# Side-chain substitutions in a minibinder against a sigma-70 region 4 protein

The target is an RNA polymerase sigma-70 region 4 domain-containing protein from Eubacterium.

Target sequence: MDTKKMFEEYWNNKAKIVLCENLIENRKMDMLPSMTQTLSHAPKGKGNESGVERSVIDRMEDDLIISYTNTMEKAKASITAVDKLLKVLNPKARGIVEERYIEKGTVEEIAEKFDLSVSTVNRTIKNTFETLDRISQYIV

Starting minibinder: MSESMEDLFEAARRKLQELPPEQREAYAEGFLEELERVADNPEETEEERRERMAELRSGRFRSRRRAA

Backbone model:
Amino acid sequence: MDTKKMFEEYWNNKAKIVLCENLIENRKMDMLPSMTQTLSHAPKGKGNESGVERSVIDRMEDDLIISYTNTMEKAKASITAVDKLLKVLNPKARGIVEERYIEKGTVEEIAEKFDLSVSTVNRTIKNTFETLDRISQYIV
Amino acid sequence: MSESMEDLFEAARRKLQELPPEQREAYAEGFLEELERVADNPEETEEERRERMAELRSGRFRSRRRAA
Repeated sequence: MDTKKMFEEYWNNKAKIVLCENLIENRKMDMLPSMTQTLSHAPKGKGNESGVERSVIDRMEDDLIISYTNTMEKAKASITAVDKLLKVLNPKARGIVEERYIEKGTVEEIAEKFDLSVSTVNRTIKNTFETLDRISQYIV
Repeated sequence: MSESMEDLFEAARRKLQELPPEQREAYAEGFLEELERVADNPEETEEERRERMAELRSGRFRSRRRAA
């Protein structure tokens, strides 16, 4: 498993979740007027009709909704994996990796914050991901 | 930095609600591409980052599939 890539993609995966959630909901709402017209030939006079129409749409196999859902679920799994991998790191390694990949600090800023050399920060990051790549299958 | 990312996500959510249906997928794709480009630029100046964040917030980035 390429754990460094998973960390590099963390914010893009968070963005995918937000975007896909909204695309799915917007697609369902866009389909409601057409579904309502197709499902009913009589004037509407009964309450809770949007609840029935929403239930039908939720069970549909719309190609866009399926695609967005698959993308969103993959993004959620990757984010969960990053969170699990962070939890197994010792506090110093976790802090350095979080600062580099989640908070997007430069290596120089991290070196100053943790009172380390740039060389030590880079080596710590490299060694951390080498370890995570080896053990990730037992954690994720 | 985490808080500024959440602000960007809120702006994207609002933009998707405002866009016509036919433009939403292109917007989402462009947002992800611009966000990824930022992640790959470690030499970005603070001013460049500020401008890029403003572009992301406003939605003024280009779609790859748009003809000039």

All structures and binding outcomes described here are computed by a model, and none has been measured.

## Ala12Met

The Ala12Met mutant, set against the starting design as the reference, is predicted to be a weaker binder of the target. Ala12 sits in the binder's first helix and only grazes target Leu19. Methionine reaches both Val18 and Leu19, but binder Phe9 loses its own contact with Val18. The longer side chain may be crowding a neighbor, so that new packing comes at the expense of old. Alanine stays.

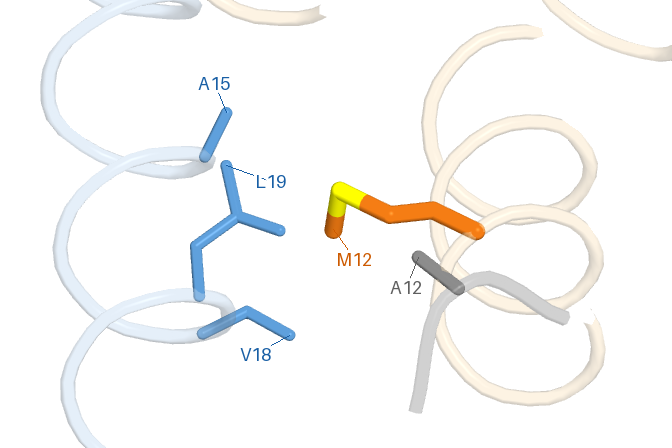
Ala12Met beside target Ala15, Val18 and Leu19, with the old side chain in gray, the new one in orange and target residues in blue. Here and below, any dashes link polar atoms that lie close in one sampled model; the text follows the consensus of the predictions, so the two can differ.

## Ala12Leu

Predicted engagement of the target by the Ala12Leu mutant wanes sharply. Where alanine lightly touches target Leu19, leucine leaves the binder without a reliable placement, so there are no new contacts to read. Two larger hydrophobic residues have now done worse here, which suggests that space matters more than added nonpolar surface. The reference is unchanged.

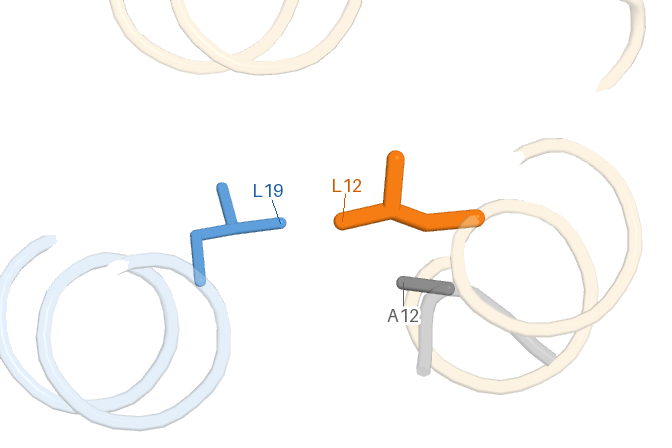
Ala12Leu shown with target Leu19.

## Glu6Met

Glu6Met seems to hurt predicted binding. Glu6, in the binder's first helix, has no consistent partner on the target. Methionine rests against target Trp11, and binder Glu36 gains a hydrogen bond to target Asn12. These gains do not explain the decline, and they show that added contacts need not make a better design. Glutamate is retained.

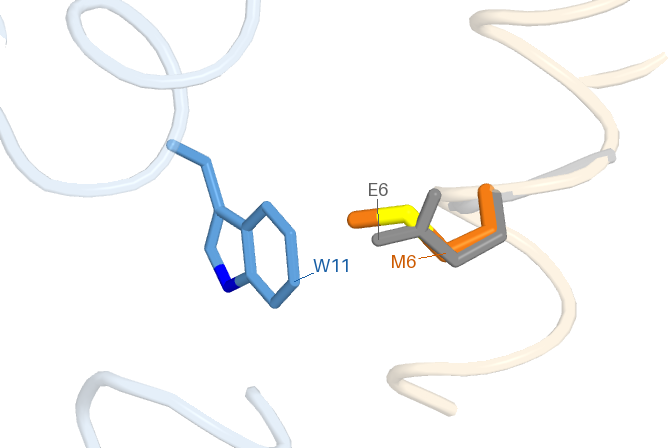
Glu6Met shown with target Trp11.

## Arg13His and Ala28Trp

All told, the mutant carrying Arg13His and Ala28Trp is predicted to bind the target far more weakly. In the reference, Arg13 in the first helix lies against target Asn22, and Ala28 in the second against target Leu19. The mutant cannot be placed with confidence. Histidine may lack arginine's reach, or tryptophan may overfill a space suited to a methyl group, but the two effects cannot be separated. Neither substitution is kept.

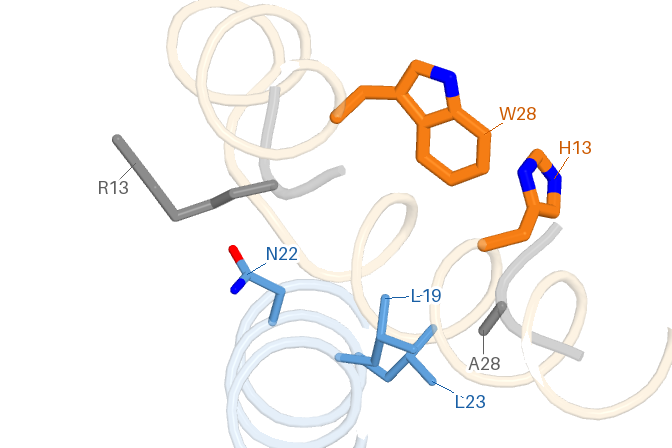
Arg13His and Ala28Trp laid onto the reference pose, with target Leu19, Asn22 and Leu23.

## Met5Val

For the Met5Val mutant, modelled binding to the target deteriorates greatly. Met5, early in the binder's first helix, leans on the indole ring of target Trp11, and with valine no dependable complex emerges. Valine is shorter and branches at its beta carbon, next to the backbone, so it may both fit the ring poorly and favor the helix less. Methionine stays.

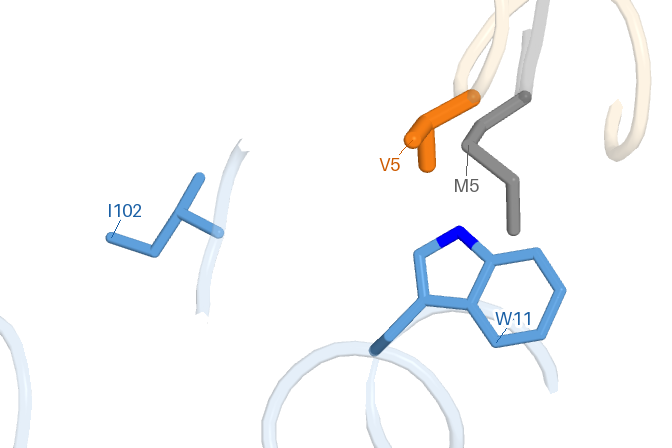
Met5Val shown with target Trp11 and Ile102.

## Ser2Leu

The Ser2Leu mutant, set against the reference, is predicted to be a roughly equivalent binder. Ser2, at the start of the binder's first helix, touches target Trp11 and forms a hydrogen bond with target Glu103. Leucine keeps the Trp11 contact but has no hydroxyl, and the bond disappears. Its larger nonpolar surface may make up the difference. With no clear gain, the reference keeps serine.

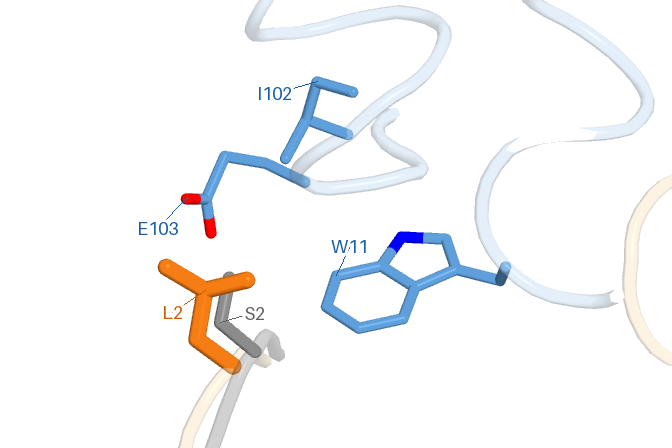
Ser2Leu shown with target Trp11, Ile102 and Glu103.

## Met5Ile and Arg49His

Computed engagement of the target falls steeply with Met5Ile and Arg49His together. In the reference, Met5 contacts target Trp11, while Arg49 in the third helix has no steady partner. The mutant's position on the target is uncertain. Isoleucine is beta-branched like valine, so the result fits a need for a flexible, unbranched residue at position 5, although Arg49His may contribute. Both are discarded.

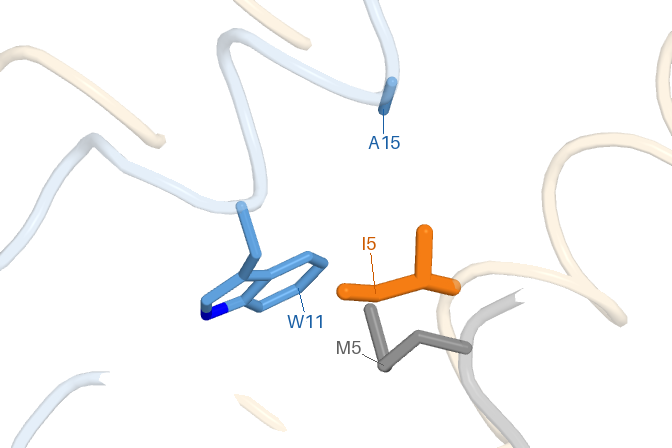
Met5Ile shown with target Trp11 and Ala15.

## Leu16Arg

Leu16Arg seems to hurt predicted binding severely. Leu16, late in the binder's first helix, makes a hydrophobic contact with target Leu19, and the arginine mutant yields no trustworthy bound structure. A likely reason is that a long, charged side chain is costly to bury against a leucine, which offers nothing to replace the water it sheds. The reference stands.

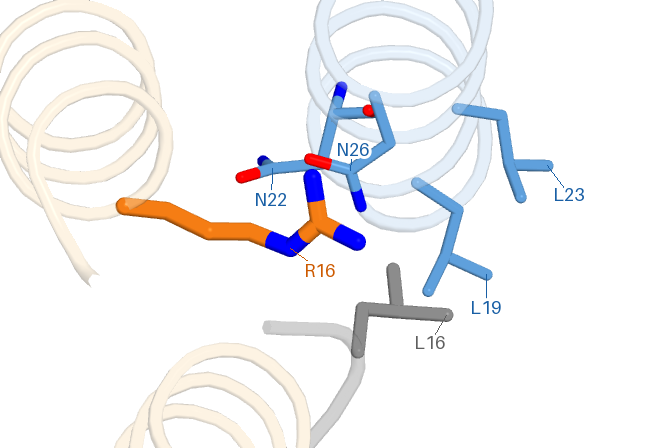
Leu16Arg laid onto the reference pose, with target Leu19, Asn22, Leu23 and Asn26.

## Glu43Pro and Glu46Pro

All told, the mutant with Glu43Pro and Glu46Pro is predicted to bind the target more strongly. Binder position 43 lies in the loop before the third helix, and position 46 near that helix's start. Neither makes a lasting target contact before or after, so direct contacts do not explain the gain.

Proline restricts the backbone and is often tolerated in loops and in a helix's first turn, so it may steady this corner. Removing two negative charges could also matter. Neither substitution can be credited alone, and both pass into the new reference.

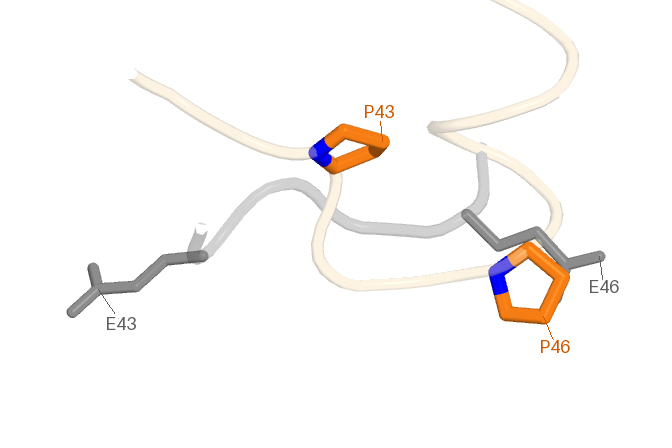
Glu43Pro and Glu46Pro, with no target residue near enough to be drawn.

## Met1Glu

For the Met1Glu mutant, binding to the target is expected to deteriorate. In the new reference, the binder's N-terminal Met1 lies against target Glu103 and Lys104 and makes a backbone hydrogen bond to Glu103. Glutamate keeps the packing, loses that bond and brings its negative charge close to target Glu109.

Backbone hydrogen bonds from binder Ser2 to target Glu103 and from binder Leu32 to target Asn12 also vanish, as does the contact of binder Leu16 with target Asn22. Repulsion at one end may be shifting the whole binder. Methionine is retained.

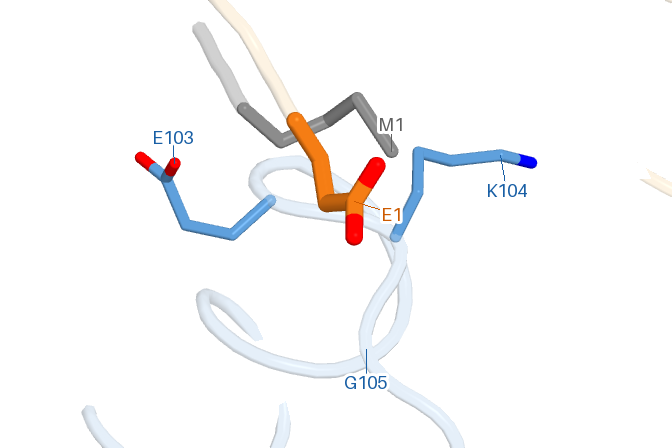
Met1Glu shown with target Glu103, Lys104 and Gly105.

## Phe9Tyr and Arg49Tyr

The mutant with Phe9Tyr and Arg49Tyr, set against the reference, is predicted to be a much weaker binder. Phe9, midway along the binder's first helix, nestles among target Trp11, Lys14, Ala15 and Val18, while binder Arg49 just brushes target Glu109. The mutant has no well-defined binding mode. A hydroxyl may fit poorly in the largely nonpolar site around position 9, or losing a positive charge near Glu109 may be costly. Neither substitution is carried forward.

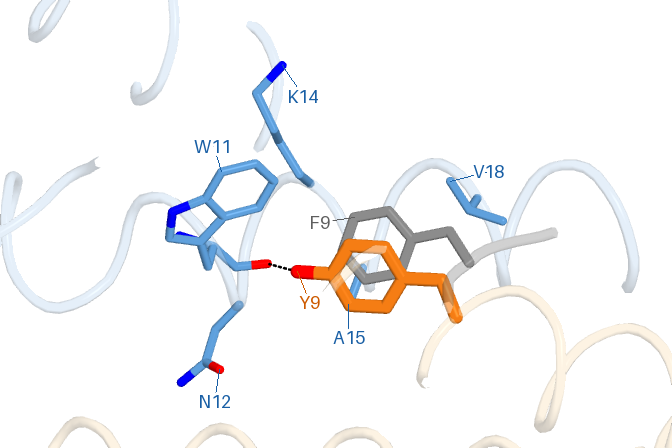
Phe9Tyr shown with target Trp11, Asn12, Lys14, Ala15 and Val18.

## Leu16Phe

Modelled engagement of the target by the Leu16Phe mutant drops sharply. Binder Leu16 fits against target Leu19 and Asn22 in the reference, whereas phenylalanine gives no reliable arrangement. Since both arginine and a hydrophobic ring fare badly here, the site probably selects for size and shape, and being nonpolar is not enough. Leucine stays.

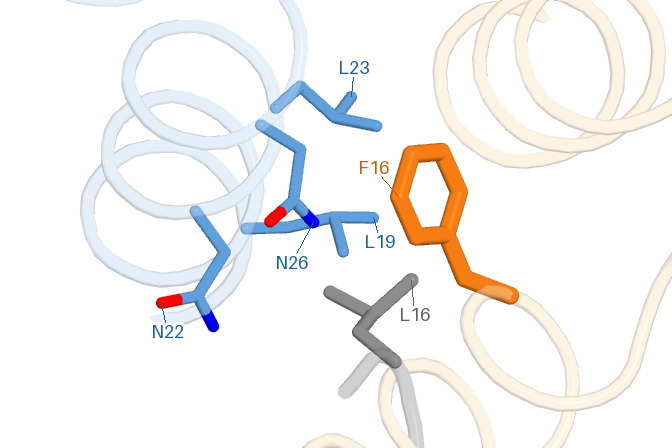
Leu16Phe shown with target Leu19, Asn22, Leu23 and Asn26.

## Phe9Gln

Phe9Gln appears to do great harm to predicted binding. The binder loses the ring that sits among target Trp11, Lys14, Ala15 and Val18, and it can no longer be positioned with any certainty. Those residues, counting the hydrocarbon stem of the lysine, form a mostly nonpolar surface that a polar amide presumably matches poorly. The reference is unchanged.

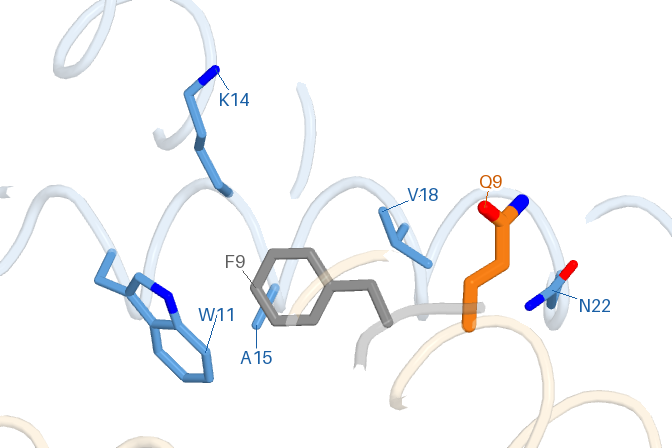
Phe9Gln shown with target Trp11, Lys14, Ala15, Val18 and Asn22.

## Phe9Leu

Overall, the Phe9Leu mutant is predicted to bind the target more strongly. Leucine keeps the contacts with target Trp11, Lys14 and Ala15 and gives up Val18. New packing appears along the first helix, where binder Met5 meets target Lys104, binder Glu6 meets target Trp11 and binder Leu16 meets target Leu23.

A smaller residue that is still hydrophobic may let the whole helix settle more closely. That reading also fits the poor results with polar glutamine and, less directly, with the double mutant containing the bulkier tyrosine. Phe9Leu joins the two prolines in the reference.

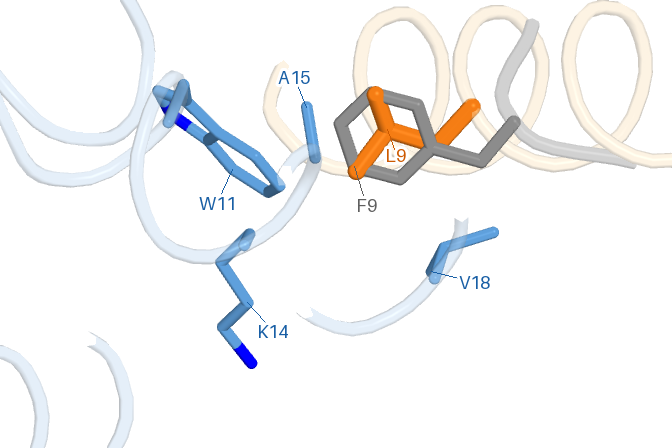
Phe9Leu shown with target Trp11, Lys14, Ala15 and Val18.

## Arg14Glu and Glu44Gln

For the mutant with Arg14Glu and Glu44Gln, computed binding deteriorates greatly. Position 14 in the binder's first helix has no stable target contact with either side chain. In the binder's loop, Gln44 lacks the faint touch that Glu44 makes on target Thr106, and binder Met1 loses its backbone hydrogen bond to target Glu103. These small changes hardly account for so large a drop, though reversing a charge might disturb the binder's own electrostatics. The pair is dropped.

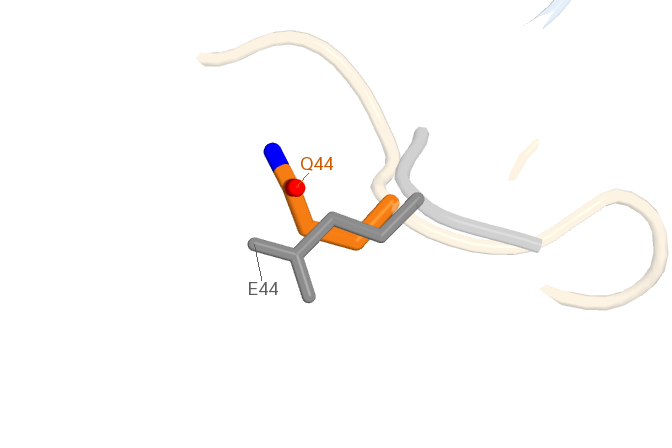
Glu44Gln, with no target residue close enough to be drawn.

## Glu44Gln and Arg50Gln

The mutant with Glu44Gln and Arg50Gln, set against the reference, is predicted to bind about equally well. Binder residue 44 skims target Thr106 as either glutamate or glutamine, and residue 50 in the third helix has no regular target partner in either form. Because Glu44Gln is tolerated here, Arg14Glu is the likelier cause of the previous loss, although it is not tested alone. The reference stays as it is.

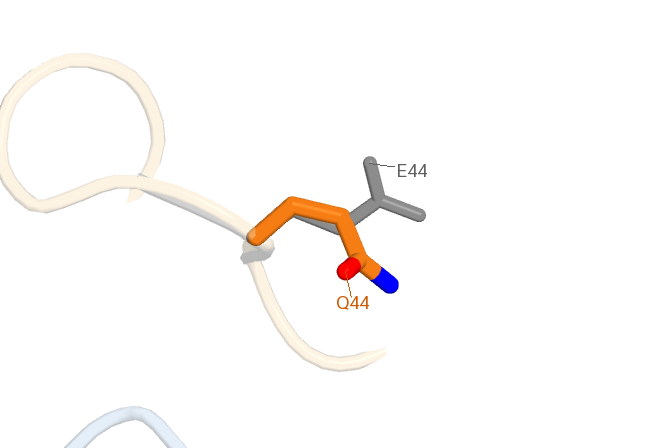
Glu44Gln in this mutant, with no target residue within drawing distance.

## Glu34Gly and Glu51Arg

Predicted engagement of the target wanes steeply with Glu34Gly and Glu51Arg. These positions, in the binder's second and third helices, make no sustained target contact before or after. Elsewhere, binder Ser2 trades its hydrogen bond to target Glu103 for simple packing, and binder Pro21 gains contact with target Asp30. The effect is probably indirect, since glycine tends to loosen a helix and a charge reversal can upset interactions within a fold. Neither substitution is kept.

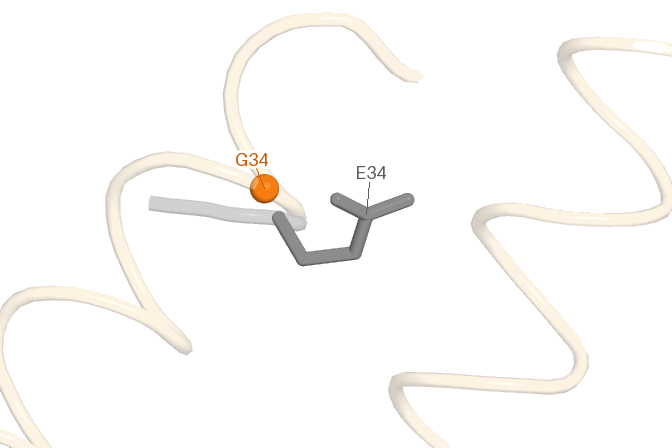
Glu34Gly, with no target residue near enough to appear.

## Glu36Asn

Glu36Asn seems to hurt modelled binding badly. Glu36, in the binder's second helix, scarcely reaches target Asn12. Asparagine forms a hydrogen bond with it, and binder Ser2 gains packing against target Glu103. The contacts leave the loss unexplained. Asparagine favors helices less than glutamate does, which may outweigh the new bond. Glutamate stays.

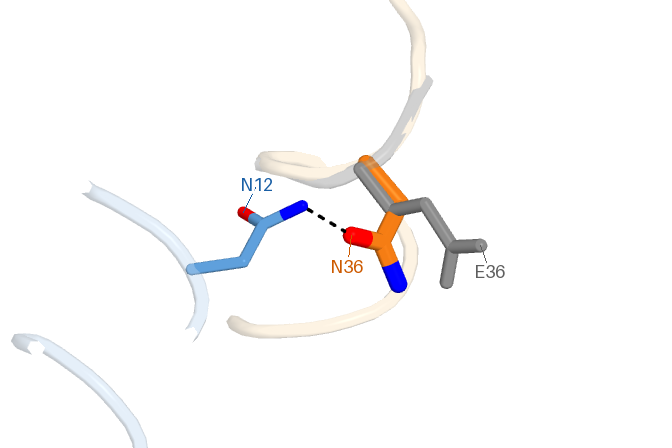
Glu36Asn shown with target Asn12.

## The final design: Phe9Leu, Glu43Pro and Glu46Pro

The best design carries these three substitutions and is predicted to bind far better than the starting minibinder, with a confidently modelled interface.

Final sequence: MSESMEDLLEAARRKLQELPPEQREAYAEGFLEELERVADNPPETPEERRERMAELRSGRFRSRRRAA

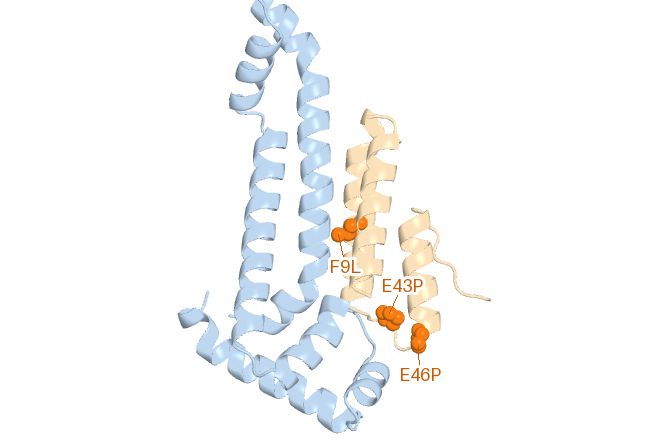
The final complex, with the target in pale blue, the binder in pale orange and the side chains of Phe9Leu, Glu43Pro and Glu46Pro as orange spheres.

## What this target wants from a binder

The predictions favor closely fitted hydrophobic side chains along the target helix running from Trp11 to Leu23. On the binder, that means flexible Met5 against target Trp11, Leu9 among target Trp11, Lys14 and Ala15, and Leu16 against target Leu19, Asn22 and Leu23, with a small alanine at position 12. From the binder's second helix, Ala28 and Leu32 also cover target Leu19, and Leu35 meets target Asn12.

Polar contacts surround this core in the final model. Binder Met1 and Ser2 form hydrogen bonds with target Glu103, and binder Gln17, Arg24 and Glu25 with target Asn22, Asn26 and Tyr68, respectively. Salt bridges join binder Glu6 to target Lys14 and binder Arg49 to target Glu109. Outside the direct contacts, the predictions favor the proline pair at binder positions 43 and 46.

They disfavor extra bulk at binder position 12, beta-branching at 5, a polar residue at 9, arginine or phenylalanine at 16, and a negative side chain at 1. They also favor keeping the binder's Glu6 and Glu36 and, on the weaker evidence of paired substitutions, Arg13, Arg14, Ala28, Glu34 and Glu51. Against this target, the fit of the whole helix appears to count for more than any single added contact.